The target is a Phd/YefM family antitoxin from a type II toxin-antitoxin system of Marivivens.

Target sequence: MHLDPLPQFKKVSLTTFRTRANAYVEWVDRMGTHVWITKHRRLVAGVVPFYQLRAMERLMGKDITDHERDIDAKRRRVMWAAYDHKIEMMMREQELRTRKK

Starting minibinder sequence: SLRYTVDVEKDGFKLRLPVVVDFVDGTVTVTVDGVTVSLDGVDEIFFRFRVNDPDFIVLIVIIVDANGNVRIRTRVRRKPHQ

This is the structural model for those sequences.
Amino acid sequence: MHLDPLPQFKKVSLTTFRTRANAYVEWVDRMGTHVWITKHRRLVAGVVPFYQLRAMERLMGKDITDHERDIDAKRRRVMWAAYDHKIEMMMREQELRTRKK
Amino acid sequence: SLRYTVDVEKDGFKLRLPVVVDFVDGTVTVTVDGVTVSLDGVDEIFFRFRVNDPDFIVLIVIIVDANGNVRIRTRVRRKPHQ
């Protein structure tokens, strides 16, 4: 049985994020993972590595799809809310299996 | 340290693994079957482990909140047909 740890992530309140914003941003950049932000116990935002933001913008059709992105866009949807984390987990799992190590 | 067992049976997939969660000076350490990951525990942390299997997509999620409460979630799905 072989286990691979995936990038862990954090869920923090907006208040906590405000106090330690530099640390969370640096952590997100260094670890290549993300932070969920809550306000009044509701998920309202996330901090992601910049390359993931670029990927999300392409999937949302900001640069108009080409052949490869058009195929991927038909199979995937990127959401603004915390539900994006669940989708991101599935995308990373699929990417890891395709790369083969 | 807190000790748990992940025990999953679904669609012919069976898994039984030990999980250990340790708390030291604000650091949370999670060990699943000898694989260890650590992170500072300020708020709720999601530790994720993928179980490599030829036929199943298997994910173990250990959720540790700031109060030290631990929840374990396991996702098992058969891989899509090729």
């Amino acid at each position: 049985m072989h286990l691979d740890p995936l990038p862990q992530f954090k869920k923090v309140s907006l208040t906590t994020f405000r106090t330690r914003a530099n640390a969370y941003v640096e952590w997100v950049d260094r670890m290549g993972t993300h932070v969920w932000i809550t306000k009044h116990r509701r998920l309202v935002a996330g901090v992601v590595p910049f390359y993931q933001l670029r990927a999300m913008e392409r999937l949302m059709g900001k640069d108009i799809t080409d052949h490869e992105r058009d195929i991927d866009a038909k199979r995937r949807r990127v959401m603004w809310a915390a539900y994006d984390h669940k989708i991101e987990m599935m995308m990373r799992e699929q990417e890891l299996r395709t790369r083969k190590k | 340290s807190l000790r748990y067992t992940v025990d999953v049976e679904k669609d012919g997939f069976k898994l039984r693994l030990p999980v250990v969660v340790d708390f030291v000076d604000g650091t949370v350490t999670v060990t699943v079957d000898g694989v260890t990951v650590s992170l500072d525990g300020v708020d709720e942390i999601f530790f994720r482990f993928r179980v490599n299997d030829p036929d199943f997509i298997v994910l173990i999620v250990i959720i540790v909140d700031a109060n030290g409460n631990v929840r374990i979630r396991t996702r098992v799905r058969r891989k899509p047909h090729q």

None of these binders has been made or assayed; all structures and binding outcomes are computed predictions.

Does the binder edit L39->Y leave binding intact?

Prediction: Yes, and it improves it. On strand 4, leucine rests against the target's Q8, K10 and W27, while tyrosine keeps only K10. The binder shifts, however: its S38 gains a backbone hydrogen bond to target Q8, and its I45 packs against the same residue. The gain may come from this new seating. The mutant becomes the incumbent, the design on which further edits are made.

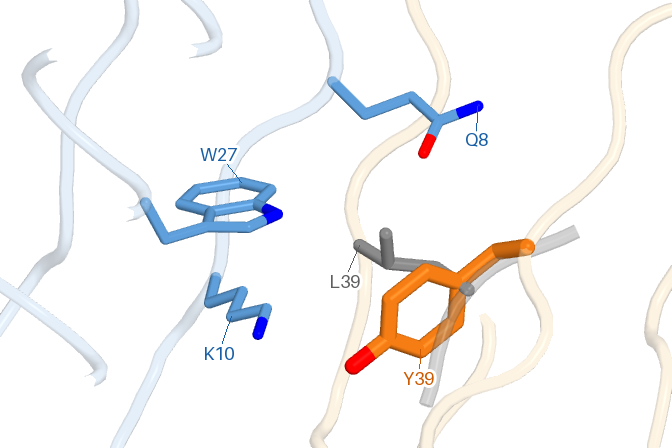
L39->Y, with the old side chain in gray, the new one in orange, and target Q8, K10 and W27 in blue. In every panel, a dashed line is a polar contact in that particular model; the text counts only contacts that most of the models share.

Up, down, or flat: binding after N52->T?

Prediction: Sharply down. On strand 5, asparagine pairs backbones with target H2, packs against it, and makes further hydrogen bonds to H2's backbone and to target D4. The mutant cannot be placed reliably on the target. Shorter threonine may miss polar contacts that this particular design depends on.

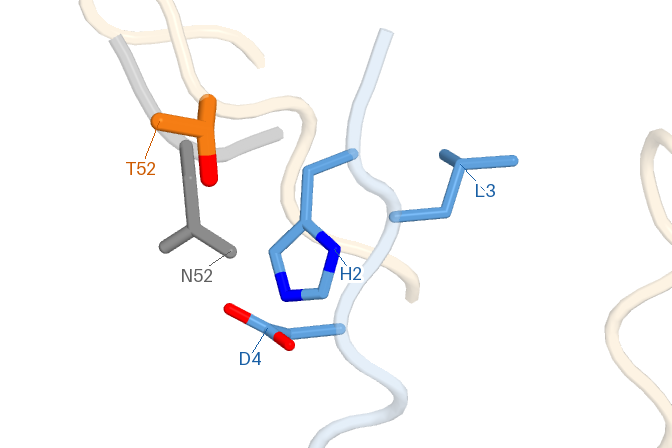
N52->T beside target H2, L3 and D4.

What's the binding verdict on S38->H, I45->T, R48->T and L59->S together?

Prediction: Unfavorable, with much weaker binding. The pose moves, though positions 38 and 45 keep their contacts with target Q8. T48 holds on to target L6 but lacks arginine's packing on F9 and its hydrogen bond to the P7 backbone. S59 loses a glancing contact with target L6. Losing arginine's reach is a plausible cause, but no edit is isolated.

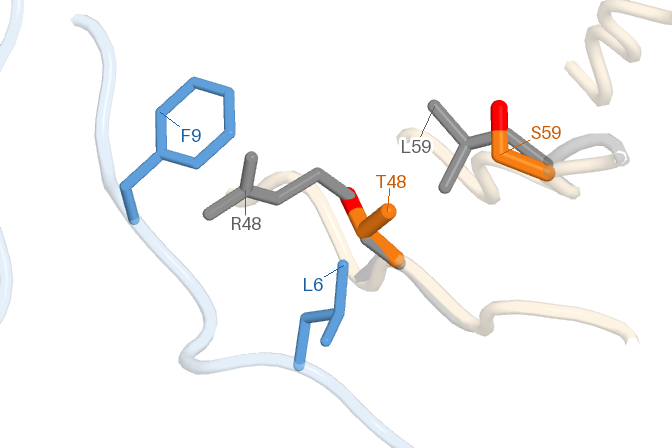
R48->T and L59->S near target L6 and F9, with the old binder overlaid on the new pose.

Any binding penalty from D33->V with I57->H?

Prediction: Yes, a large one. Loop residue 33 trades contact with target M1 for L3, while the binder's L17 loses its own contact with L3. Position 57 has no lasting target contact before or after. Disturbed packing around the target's N-terminus may be responsible, though either edit could contribute.

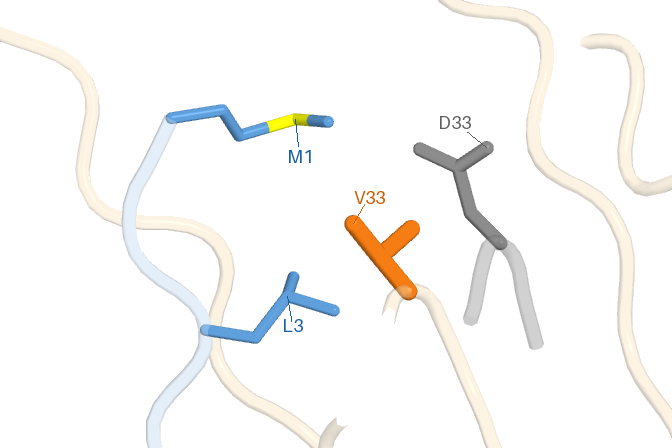
D33->V beside target M1 and L3.

Does D43->N leave binding intact?

Prediction: No, it impairs binding severely. In the incumbent, this loop aspartate lies against target K10 and Y24, forming a salt bridge with the lysine and a hydrogen bond with the tyrosine. With asparagine, no dependable bound arrangement emerges. The two side chains are close in size and shape, which suggests that the negative charge matters.

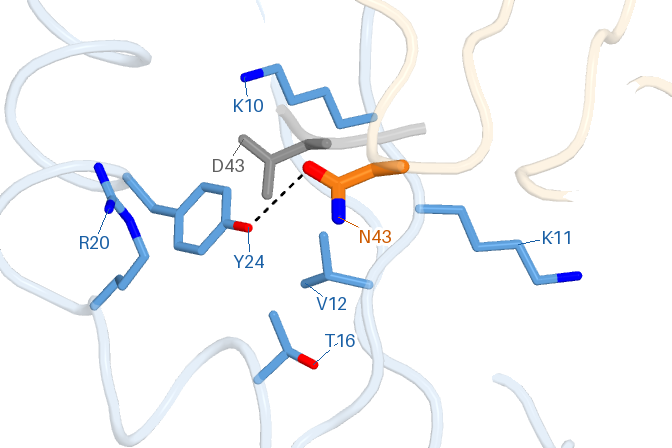
D43->N with nearby target residues, including K10, V12 and Y24.

Up, down, or flat: binding after I57->S?

Prediction: Flat. The pose shifts, but neither side chain on strand 6 makes a stable target contact, which probably explains the tolerance. The incumbent keeps I57.

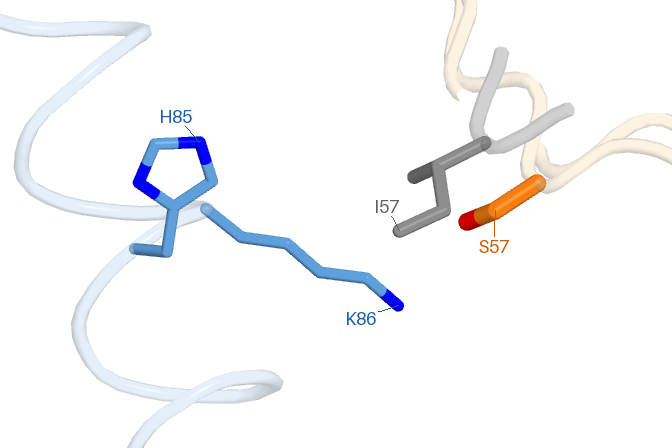
I57->S with target H85 and K86.

What's the binding verdict on V8->A with Y39->D?

Prediction: Favorable, with stronger binding. Tyrosine only leans on target K10. In an adjusted pose, aspartate forms a salt bridge with K10 and a hydrogen bond to target Q8. Binder position 8 stays out of the interface, so charge pairing is the likelier explanation, although the edits are not separated. Both pass into the new incumbent.

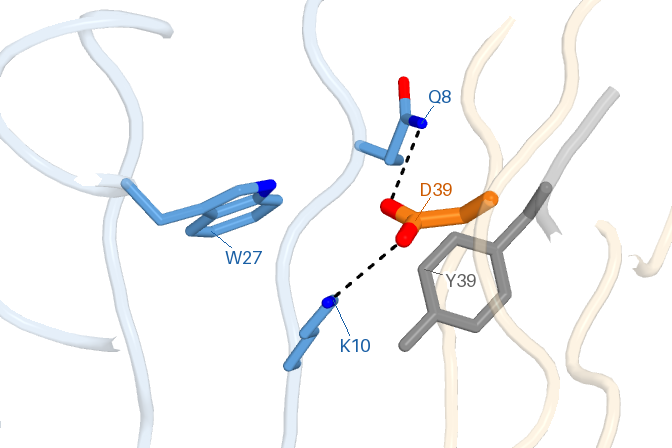
Y39->D beside target Q8, K10 and W27.

Any binding penalty from F49->H with R71->D?

Prediction: Yes, a heavy one. The binder's F49 covers target P5, its R71 has no persistent target contact, and the mutant finds no convincing pose. Aromatic rings pack well against proline, and smaller, more polar histidine may do so less effectively. The charge reversal at 71 could also play a part.

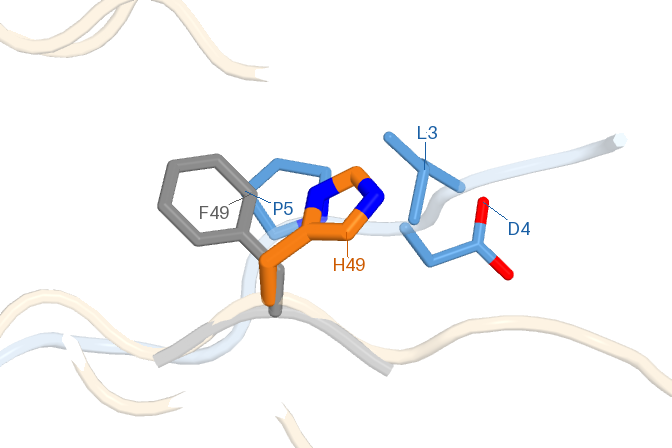
F49->H near target L3, D4 and P5, with the mutant overlaid on the incumbent's pose.

Does D7->T leave binding intact?

Prediction: Yes, essentially untouched. On strand 1, neither aspartate nor threonine engages the target consistently, so there seems little to lose or gain. The edit is not kept.

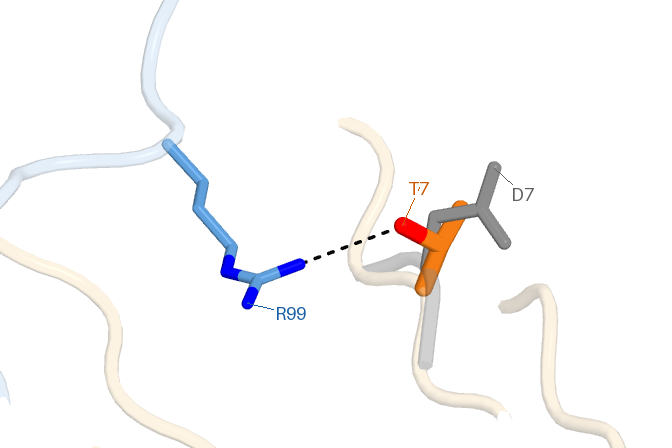
D7->T with target R99, the old binder overlaid on the new pose.

Up, down, or flat: binding after R75->E?

Prediction: Flat. This strand 7 position has no regular partner on the target with either charge, which may be why even a reversal is tolerated. The incumbent stands.

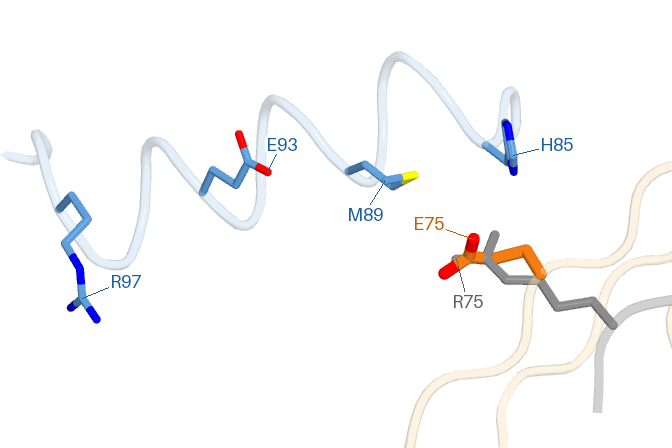
R75->E with target H85, M89, E93 and R97.

What's the binding verdict on F47->Y?

Prediction: Indifferent, with no real change. Both rings lie against target Q8, and the added hydroxyl picks up no new target contact. The shared ring appears to do the work, and F47 stays.

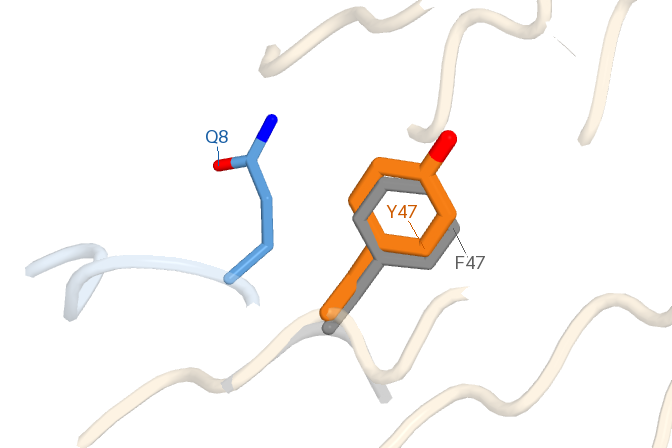
F47->Y beside target Q8.

Any binding penalty from D39->K, D43->E, R50->M and V51->Q together?

Prediction: Yes, a severe one. In the incumbent, D39 and D43 both form salt bridges with target K10. R50 pairs backbones with target D4 and touches L6, while V51 sits against target M1 and L3. The mutant has no trustworthy pose. A positive charge beside K10 and a polar side chain at a hydrophobic contact are both suspects, but the blame cannot be divided.

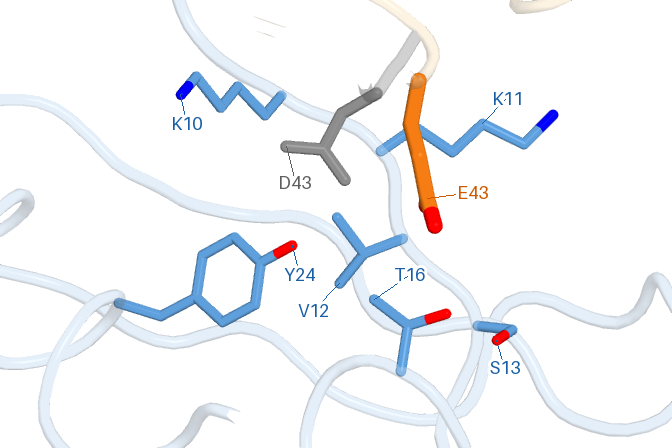
D43->E near target K10, V12 and Y24, with the mutant overlaid on the incumbent's pose.

Do I45->P, F47->Y, V51->T and N52->Y leave binding intact?

Prediction: No, they impair it greatly. All lie on strand 5, which pairs with the target's backbone, and the mutant's placement becomes uncertain. Proline, replacing an isoleucine that touches target Q8 and K10, lacks a backbone NH and may distort the strand. The edits at 51 and 52 could also upset contacts with target M1 through D4. Only F47->Y has been tried alone, with little effect.

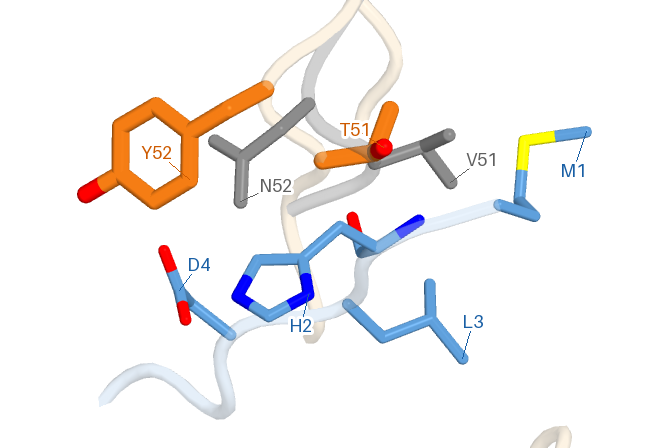
N52->Y and V51->T near target M1 through D4, with the mutant overlaid on the incumbent's pose.

Up, down, or flat: binding after E44->K?

Prediction: Far down. Glutamate makes both a backbone hydrogen bond and a salt bridge with target K11. Lysine keeps the backbone bond but brings a positive charge close to K11, and the binder moves. Exchanging attraction for repulsion probably explains the loss.

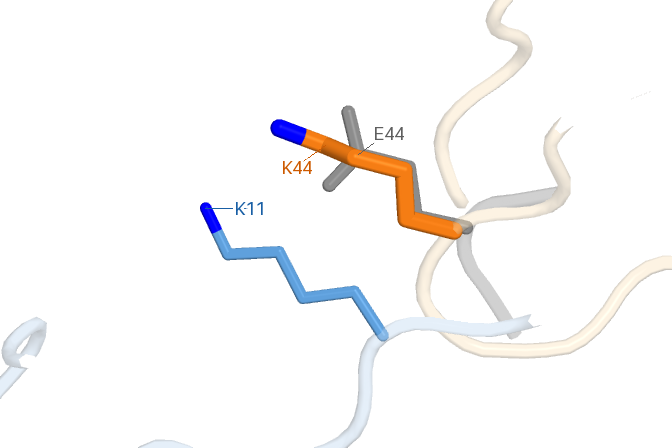
E44->K beside target K11.

What's the binding verdict on D39->A with A66->R?

Prediction: Unfavorable, with weaker binding. Alanine gives up the salt bridge to target K10 and the hydrogen bond to Q8, which it now only grazes. The pose changes, and the binder's I45 also leaves Q8. Loop position 66 makes no sustained target contact either way, so the lost aspartate is the more likely cause.

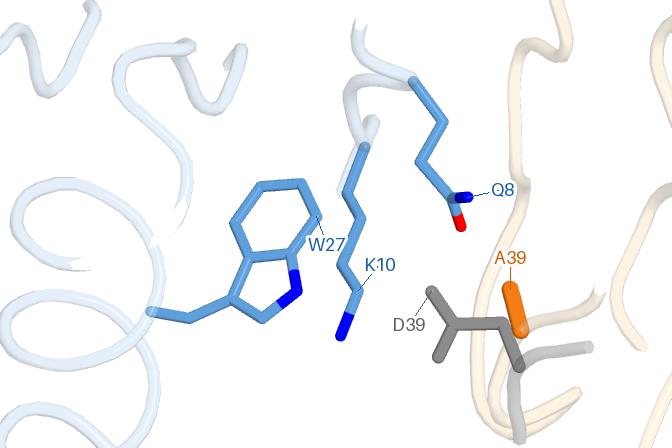
D39->A beside target Q8, K10 and W27.

Any binding penalty from K14->E with V32->E?

Prediction: Yes, a large one. On strand 3, residue 32 still meets target L3 in a shifted pose, but now sets a charged group against a hydrophobic side chain. Partly stripping water from that carboxylate may be costly. Binder position 14 remains outside the interface, though an indirect effect is possible.

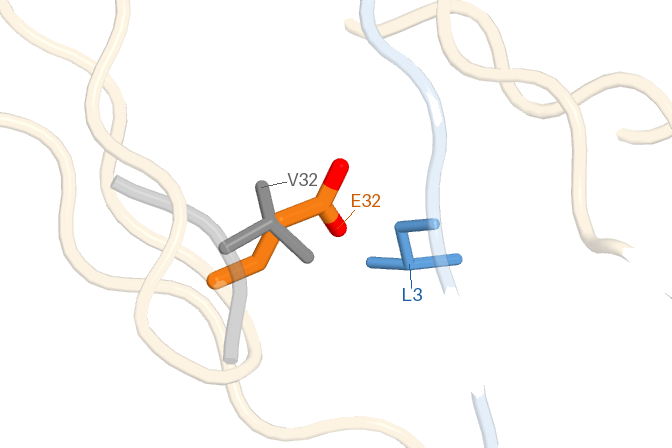
V32->E beside target L3.

Do T36->S, N52->T, A66->P and R75->E leave binding intact?

Prediction: Yes, and they improve it. The contacts do not explain why. T52 keeps only the backbone pairing with target H2, and the other edited positions have no stable target contacts. The binder's L17 even loses target M1 and L3, and its V51 loses L3. Alone, in earlier incumbents, N52->T is very damaging and R75->E neutral, so an edit's effect appears to depend on the surrounding sequence. All four enter the new incumbent.

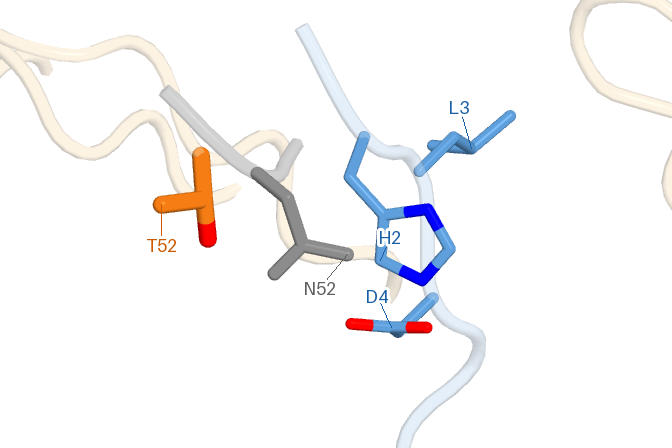
N52->T with target H2, L3 and D4.

Up, down, or flat: binding after D39->K?

Prediction: Steeply down. Aspartate bonds to target Q8 and K10, whereas the lysine mutant has no well-defined bound position. Repulsion from K10 is a reasonable inference. It fits the other mutants here: aspartate accompanies a gain, and uncharged side chains still allow a bound pose. D39 stays.

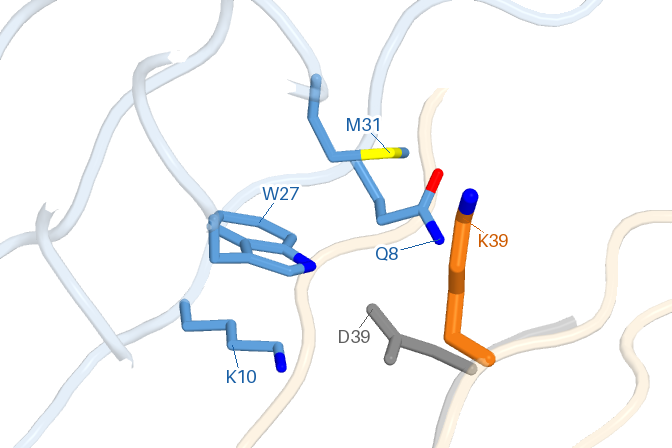
D39->K near target Q8, K10, W27 and M31, with the mutant overlaid on the incumbent's pose.

The best design overall carries V8->A, T36->S, L39->D (by way of tyrosine), N52->T, A66->P and R75->E. It is predicted to bind far better than the starting design, with a confidently modelled interface.

Final sequence: SLRYTVDAEKDGFKLRLPVVVDFVDGTVTVTVDGVSVSDDGVDEIFFRFRVTDPDFIVLIVIIVDPNGNVRIRTEVRRKPHQ

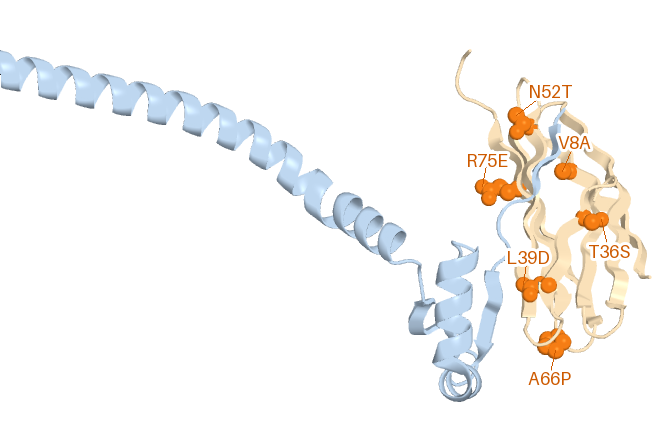
The whole final complex, with the target in pale blue, the binder in pale orange, and side chains that differ from the start as orange spheres.

The predictions favor a binder that lays a strand along the target's N-terminal segment. Binder E44, F46, R48, R50 and T52 pair their backbones with target K11, F9, L6, D4 and H2, respectively. Acidic side chains are favored opposite the target's lysines: D39 and D43 at K10, and E44 at K11. D39 adds a hydrogen bond to target Q8, and D43 adds one to Y24.

Toward the target's N-terminus, the favored surface is hydrophobic, with binder L15, V32, V35, V37, F49 and V51 covering target M1, L3 and P5. Aromatic F46 meets target F9 and W36, and either phenylalanine or tyrosine at 47 serves against target Q8. The long side chain of R48 spans target L6 and F9, while R50 forms a salt bridge with target D4.

The predictions argue most clearly against lysine at binder positions 39 and 44 and against neutralizing D43. Less certainly, because the edits come in groups, they discourage polar or charged residues at 32, 49 and 51, a short side chain at 48, and proline within the pairing strand. Threonine at 52 is tolerated in one sequence and very costly in another, so it needs checking in each new design.